# Fitting a nanobody to a Myxococcus SCP2 domain

The target is an SCP2 domain-containing protein from Myxococcus. Its binding site spans two helical stretches and the strand and loops between them, mixing hydrophobic side chains, acidic ones and exposed backbone.

Target sequence, possibly one domain of a larger protein: MSNTLATITPEHWARILSTVFGQVSQEPLCRPILASIGRIRFQLLLKDRPELSYWEEYLGDKVVPHLGIAEEFHVQAETTFAVFTGTLLRTLSLMEAAADEAYEIRGDTEALMRCANLLPYVMVTFSRVVGTELPPEQERRS

Starting binder, a 113-residue nanobody: DVQLQASGGGSVQAGGSLRLSCVASQNIRKFWLLGWYRQVPGSQRERVALIMFDSTSYAGSVEGRFTISRDNAKNSIYLQMNNLKPEDSAVYYCRAKGSGSYWGQGTQVTVSS

Predicted structure:
Amino acid sequence: MSNTLATITPEHWARILSTVFGQVSQEPLCRPILASIGRIRFQLLLKDRPELSYWEEYLGDKVVPHLGIAEEFHVQAETTFAVFTGTLLRTLSLMEAAADEAYEIRGDTEALMRCANLLPYVMVTFSRVVGTELPPEQERRS
Amino acid sequence: DVQLQASGGGSVQAGGSLRLSCVASQNIRKFWLLGWYRQVPGSQRERVALIMFDSTSYAGSVEGRFTISRDNAKNSIYLQMNNLKPEDSAVYYCRAKGSGSYWGQGTQVTVSS
Repeated sequence: MSNTLATITPEHWARILSTVFGQVSQEPLCRPILASIGRIRFQLLLKDRPELSYWEEYLGDKVVPHLGIAEEFHVQAETTFAVFTGTLLRTLSLMEAAADEAYEIRGDTEALMRCANLLPYVMVTFSRVVGTELPPEQERRS
Repeated sequence: DVQLQASGGGSVQAGGSLRLSCVASQNIRKFWLLGWYRQVPGSQRERVALIMFDSTSYAGSVEGRFTISRDNAKNSIYLQMNNLKPEDSAVYYCRAKGSGSYWGQGTQVTVSS
């Protein structure tokens, strides 16, 4: 259905998110990090692709993504889909994107910093899953 | 609403050291991005050093010579500048970003040959 991140459907995006966070939740090195994060709702608002906005439900032993907008959150990051996926794929520097006002953060800064400890694992897993499900165009037959 | 006060600039010979300080009027734990920037007249303000969460980043021209740090108890951000060069001469500005982005007034660093 979807051939690139730029054209991804909400349904395919949700499947990618479920796969990524499912794998992160099963990674033994992530278990103490998830325990330290505790119970947090982290919302991602994707202002240019609002249909792809989602929130992460941290439960102490796992993290579960939910497509859509949460009624309540502890911390919210607002950005564009291109910046968000670019930073997860490490094709854009998160530090520079943040410095250039590409991210707007609201809420519990302590929760944000605890969630950030998981980020290297999310980035690696996201890159792997996207590379498998959305391989470079020259390698595709569709 | 958030005040940042930079200090510690001055004149120094090449090869010398300076330590810049920046004191915030609010708890710096509320800021997820902290940094130092510099600017020479006629140029754009450039990044020197950043702290984001537990990570730091440095401009290539200062890496290995400058160190950014924070002291939450003193609501302060520091820039230790070692082995200073004339091209480090600039006005240095501290920055703190939370729900908004805030800048200090700047402190002049002048490095003579």

Numbering runs sequentially along each chain, with no antibody scheme, and CDR1 to CDR3 are the nanobody's binding loops. All structures and binding effects here are computed, not measured. Each design makes substitutions in the incumbent, the best binder so far.

## 1. Leu50 to His, Ile51 to Ala, Asp54 to Gly

Under these three CDR2 substitutions, predicted affinity hardly moves, and the starting binder stays. His50 keeps leucine's contact with target Met95 and adds a hydrogen bond to target Glu96. Positions 51 and 54 lose marginal contacts, and binder Lys97 loses its hydrogen bond to target Ala98. Gains and losses may cancel.

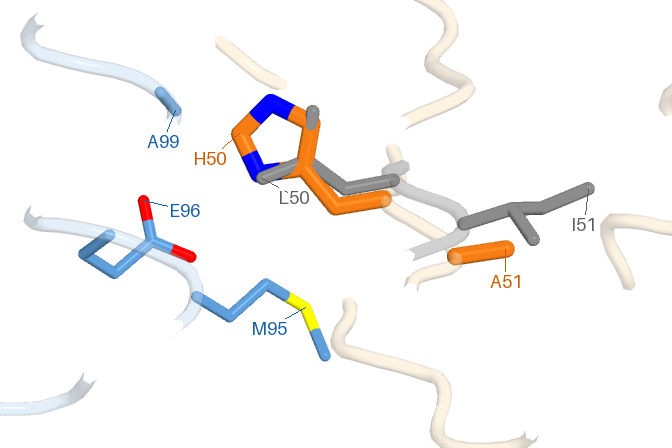
Leu50 to His and Ile51 to Ala near target Met95, Glu96 and Ala99, with old side chains gray, new ones orange and target residues blue. Each close-up shows one of several predicted models, with close polar atoms joined by dashes; some don't hold up in repeat predictions, and the text doesn't count them.

## 2. Phe53 to Trp

The predicted effect of Phe53 to Trp is about neutral, so phenylalanine stays. Both rings at this CDR2 position rest on target Met113 and Ala116, while tryptophan trades target Leu112 for Leu94, apparently an even exchange.

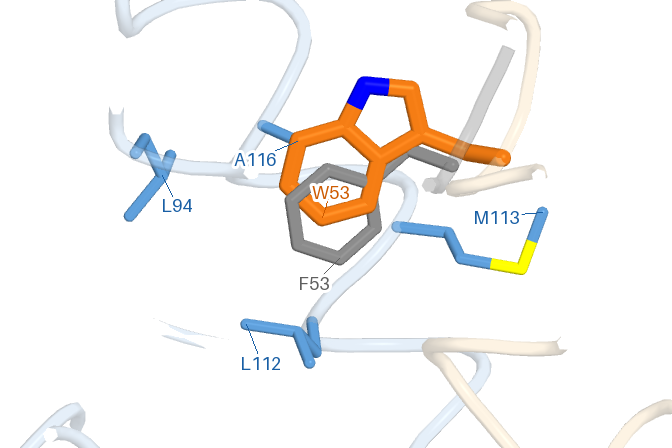
Phe53 to Trp beside target Leu94, Leu112, Met113 and Ala116.

## 3. Gly98 to Tyr

The Gly98 to Tyr variant is expected to gain affinity and becomes the incumbent. In CDR3, glycine only grazes target Ile105, whereas tyrosine lies against target Thr109 and hydrogen-bonds to the backbone of target Gly107. Covering unused surface probably helps. Binder Lys97 also trades its bond to target Ala98 for a salt bridge with target Glu104.

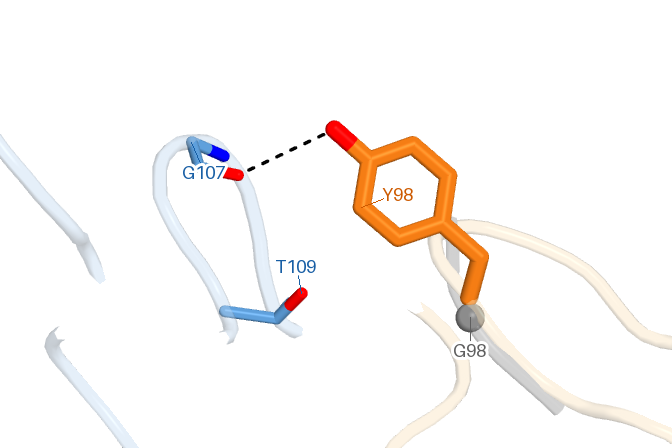
Gly98 to Tyr beside target Gly107 and Thr109.

## 4. Phe53 to Leu

Modelled binding with Phe53 to Leu trails the incumbent's. Leucine still reaches target Leu112 and Met113 but misses Ala116, and binder Leu33 and Tyr98 lose packing too. Hydrophobicity alone seems insufficient here.

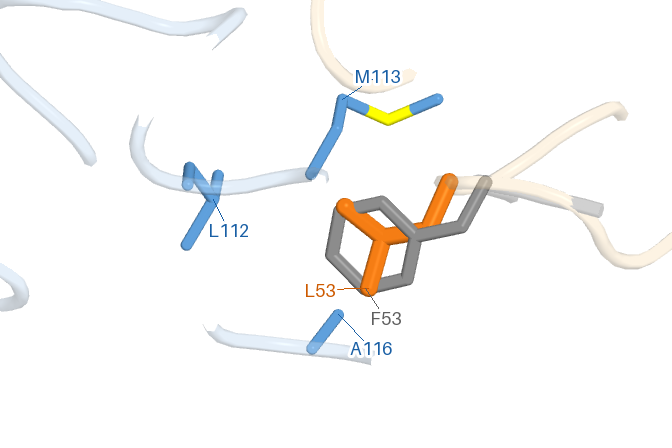
Phe53 to Leu beside target Leu112, Met113 and Ala116.

## 5. Phe53 to Ile

Under Phe53 to Ile, predicted affinity moves downward. Isoleucine holds target Met113 and Ala116 but gives up Leu112, while binder Tyr98 slips off target Thr109. A compact, branched side chain apparently cannot span this patch as a ring does.

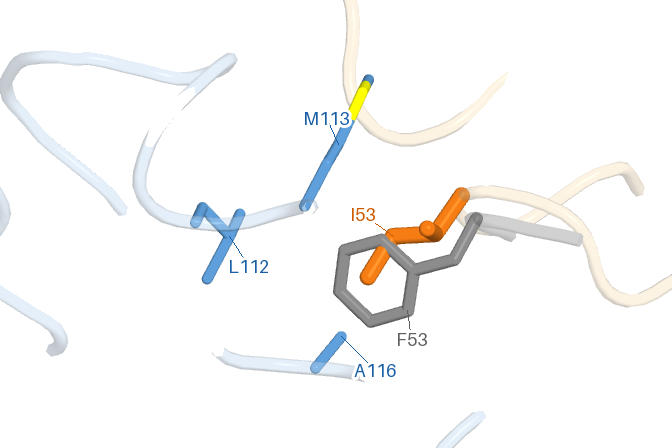
Phe53 to Ile beside target Leu112, Met113 and Ala116.

## 6. Ser99 to Arg

The computed effect of Ser99 to Arg is negligible, so serine stays. This CDR3 serine only skims target Glu104 and Ile105. Arginine puts a positive charge near target Arg106 without gaining a salt bridge, a placement that seems tolerated but unproductive.

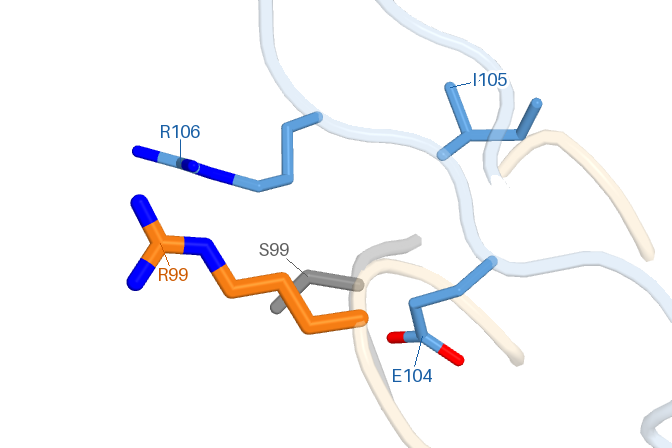
Ser99 to Arg beside target Glu104, Ile105 and Arg106.

## 7. Leu33 to Tyr

The Leu33 to Tyr variant is predicted to lose a great deal of affinity. The CDR1 tyrosine touches target Ala98 as well as leucine's partner, Ala99. But CDR3 loses polar links to target Glu101, Glu104 and Gly107, regaining only a bond to Ala98. The bulkier ring may displace that loop.

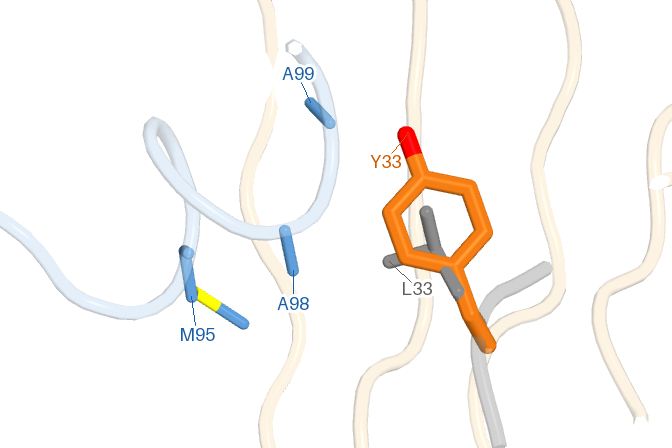
Leu33 to Tyr beside target Met95, Ala98 and Ala99.

## 8. Trp32 to Ser

Predicted binding with Trp32 to Ser falls short of the incumbent's. The CDR1 tryptophan covers target Ala98, Ile105 and Leu112, while small, polar serine merely brushes Ile105, probably leaving that hydrophobic surface underfilled. Binder Lys97 also loses its salt bridge to target Glu104.

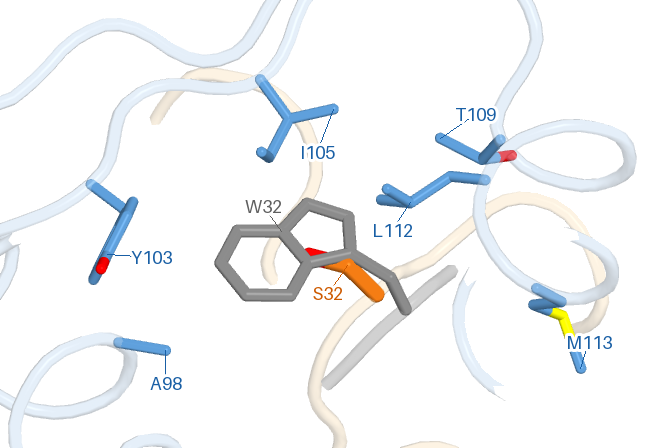
Trp32 to Ser near target Ala98, Ile105 and Leu112.

## 9. Phe53 to Met

Under Phe53 to Met, computed affinity drops. Methionine retains target Ala116 but loses Leu112 and Met113, suggesting that a flexible chain is a poor stand-in for a broad, rigid ring.

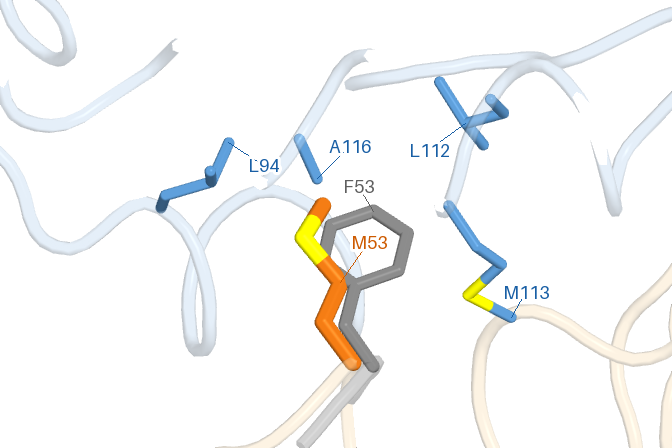
Phe53 to Met beside target Leu94, Leu112, Met113 and Ala116.

## 10. Phe31 to His

The modelled effect of Phe31 to His is roughly null, and the incumbent stands. This CDR1 phenylalanine scarcely reaches target Met113, and histidine has no lasting contact. The position looks peripheral, although binder Trp32 loses contact with target Leu112.

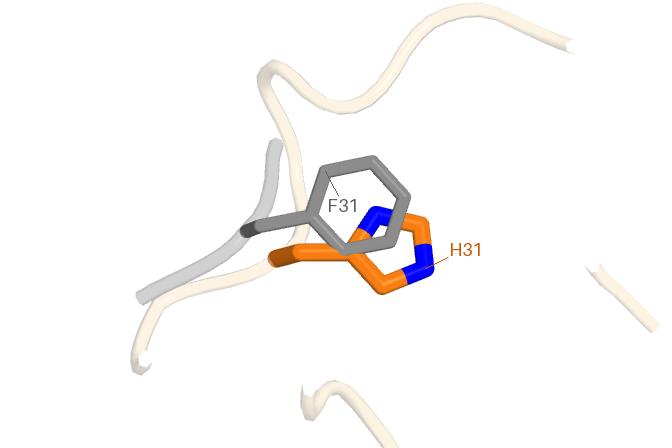
Phe31 to His, with no target residue near enough to draw.

## 11. Lys97 to Arg

The Lys97 to Arg variant is predicted to gain affinity and takes over as incumbent. The CDR3 lysine forms salt bridges with target Glu101 and Glu104. Arginine keeps the Glu104 bridge, leans against Glu101 and hydrogen-bonds to the target backbone at Ala98 and Tyr103. Its guanidinium group can donate in several directions, which plausibly outweighs the lost bond between binder Ser101 and target Glu101.

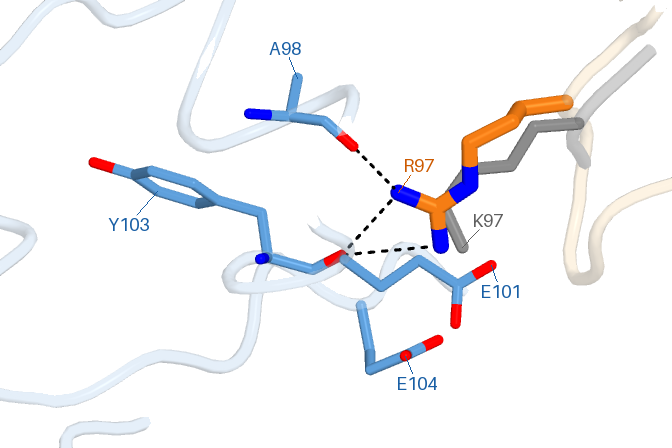
Lys97 to Arg among target Ala98, Glu101, Tyr103 and Glu104.

## 12. Trp32 to Phe, Phe53 to Trp, Ser99 to Asn

Modelled binding by this triple variant surpasses the incumbent's, and all three substitutions carry forward. Phe32 keeps target Ala98 and Ile105 but releases Thr109 and Leu112. Trp53 covers the same target residues as phenylalanine, and Asn99 gains a backbone hydrogen bond to target Glu104.

Elsewhere, binder Arg29 gains a backbone hydrogen bond to target Thr109 and a salt bridge with target Glu110, while binder Leu33 reaches target Ala98. No single substitution can take the credit, and Trp53 alone was about neutral in the starting binder.

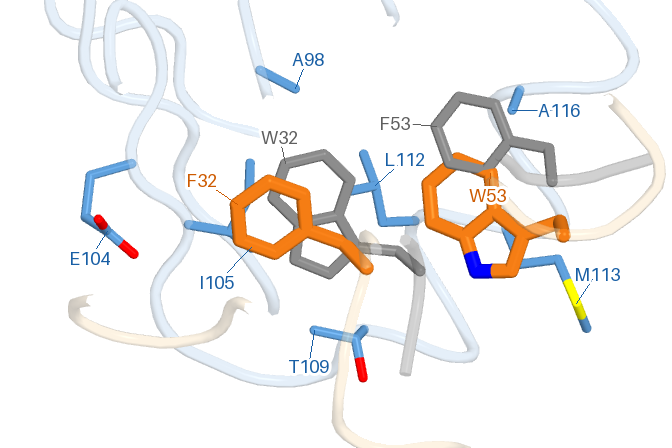
Trp32 to Phe and Phe53 to Trp near target Ala98, Ile105, Leu112, Met113 and Ala116.

## 13. Phe32 to Ile

Under Phe32 to Ile, predicted affinity declines. Isoleucine keeps target Ile105 but loses Ala98, and binder Arg29, Leu33 and Leu50 also shed contacts. New polar links from CDR3 apparently cannot make up for the ring.

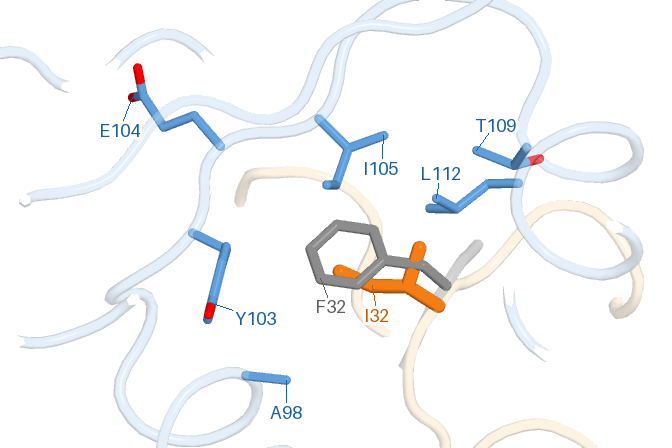
Phe32 to Ile near target Ala98 and Ile105.

## 14. Tyr98 to Phe

The computed effect of Tyr98 to Phe is unfavorable. The ring still lies against target Ile105, Arg106 and Thr109, and adds Gly107 and Leu112, but the hydrogen bond to Gly107 disappears. Binder Arg29 loosens and binder Asn99 changes partners. The hydroxyl seems worth more than the extra packing.

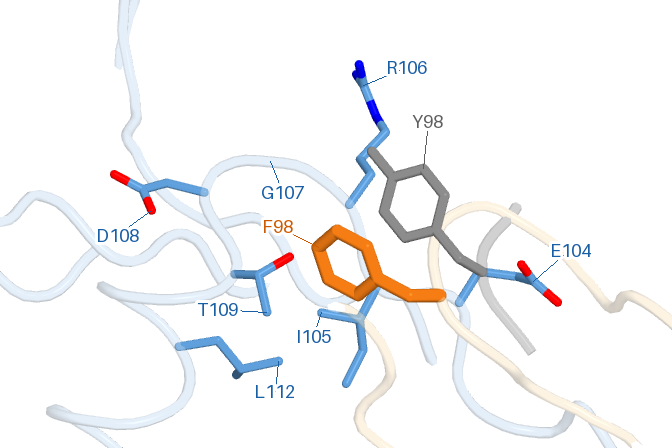
Tyr98 to Phe near target Ile105, Arg106, Gly107, Thr109 and Leu112.

## 15. Lys30 to Asn

The Lys30 to Asn variant is expected to lose affinity. This CDR1 position gives up its backbone hydrogen bond to target Thr109, as does binder Asn99 with target Glu104. Asparagine may shift the loop, but the contacts do not show why the side chain matters.

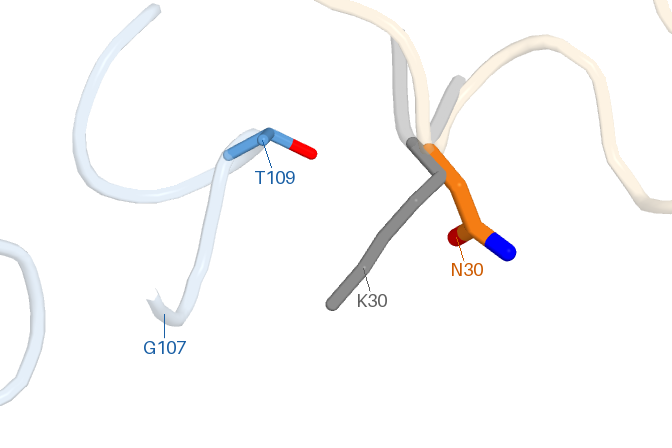
Lys30 to Asn beside target Gly107 and Thr109.

## 16. Tyr98 to Arg

Predicted binding with Tyr98 to Arg lags behind the incumbent's. A backbone-to-backbone hydrogen bond with target Ile105 replaces tyrosine's packing and its bond to target Gly107, apparently a poor trade. Binder Asn99 also lets go of target Glu104.

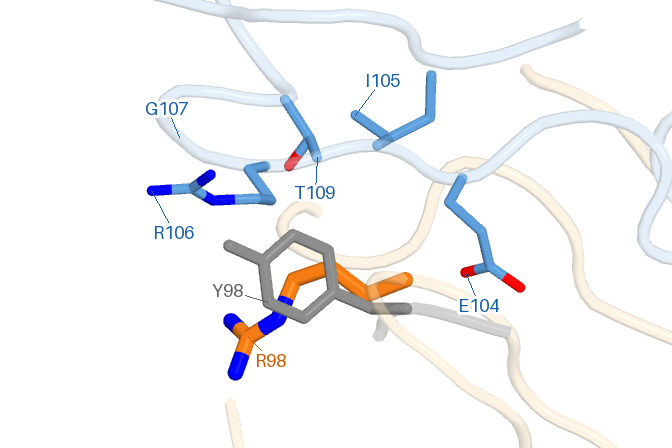
Tyr98 to Arg near target Ile105, Arg106, Gly107 and Thr109.

## 17. Ile51 to Val

Under Ile51 to Val, modelled affinity holds about level, so isoleucine stays. Trimming this CDR2 side chain removes only a glancing contact with target Met95, which probably contributes little.

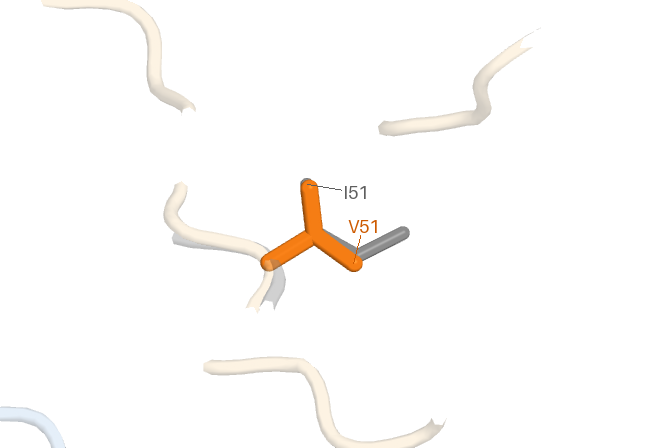
Ile51 to Val, with no target residue near enough to draw.

## 18. Phe32 to Trp, Arg97 to Lys, Tyr98 to Gly

The predicted effect of these three reversions is strongly unfavorable. Trp32 adds contact with target Leu112 and Met113, and Lys97 keeps the bonds to the target backbone while bridging to Glu101 instead of Glu104. Gly98 forfeits tyrosine's packing and hydrogen bond, though binder Asn99 now bonds to target Gly107. Binder Arg29 releases target Thr109 and Glu110. The loss fits the earlier results at binder positions 97 and 98, but cannot be divided among the substitutions.

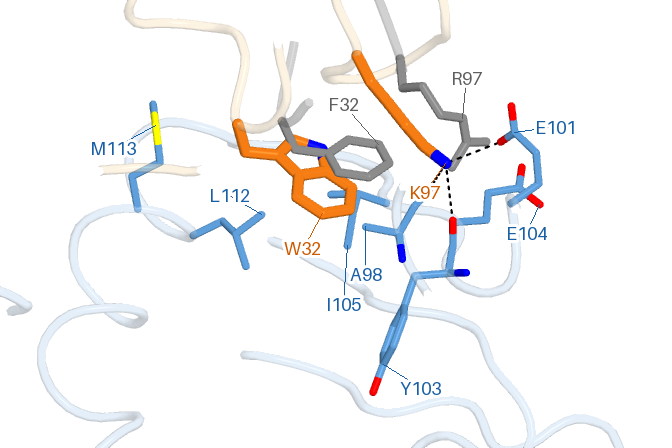
Phe32 to Trp and Arg97 to Lys near target Ala98, Glu101, Glu104, Ile105 and Leu112.

## What this target wants from a binder

Design 12 is the best overall, with far better predicted binding than the start and a confidently modelled interface. It carries Trp32 to Phe, Phe53 to Trp, Lys97 to Arg, Gly98 to Tyr and Ser99 to Asn.

Final sequence: DVQLQASGGGSVQAGGSLRLSCVASQNIRKFFLLGWYRQVPGSQRERVALIMWDSTSYAGSVEGRFTISRDNAKNSIYLQMNNLKPEDSAVYYCRARYNGSYWGQGTQVTVSS

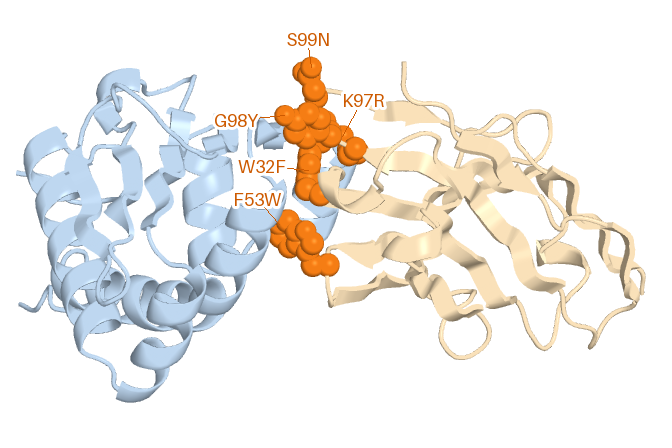
The final complex, with the target pale blue, the binder pale orange and side chains that differ from the start as orange spheres.

The predictions favor aromatic rings over the target's hydrophobic surface: binder position 32 against target Ala98 and Ile105, and binder position 53 across target Leu112, Met113 and Ala116. Binder Leu33, Leu50 and Met52 extend that packing along the helix containing target Met95 and Ala99.

Along the target's strand and neighboring loops, they favor side chains that both pack and hydrogen-bond to backbone, namely arginine at binder position 97 and tyrosine at 98. Binder Arg29, Arg47, Arg95 and Arg97 pair with target Glu110, Asp100, Glu101 and Glu104, respectively.

The predictions disfavor the nonaromatic replacements tried at binder positions 32 and 53, tyrosine at 33, asparagine at 30, and losing either the ring or the hydroxyl at 98. Changes at the peripheral binder positions 31 and 51 make little predicted difference.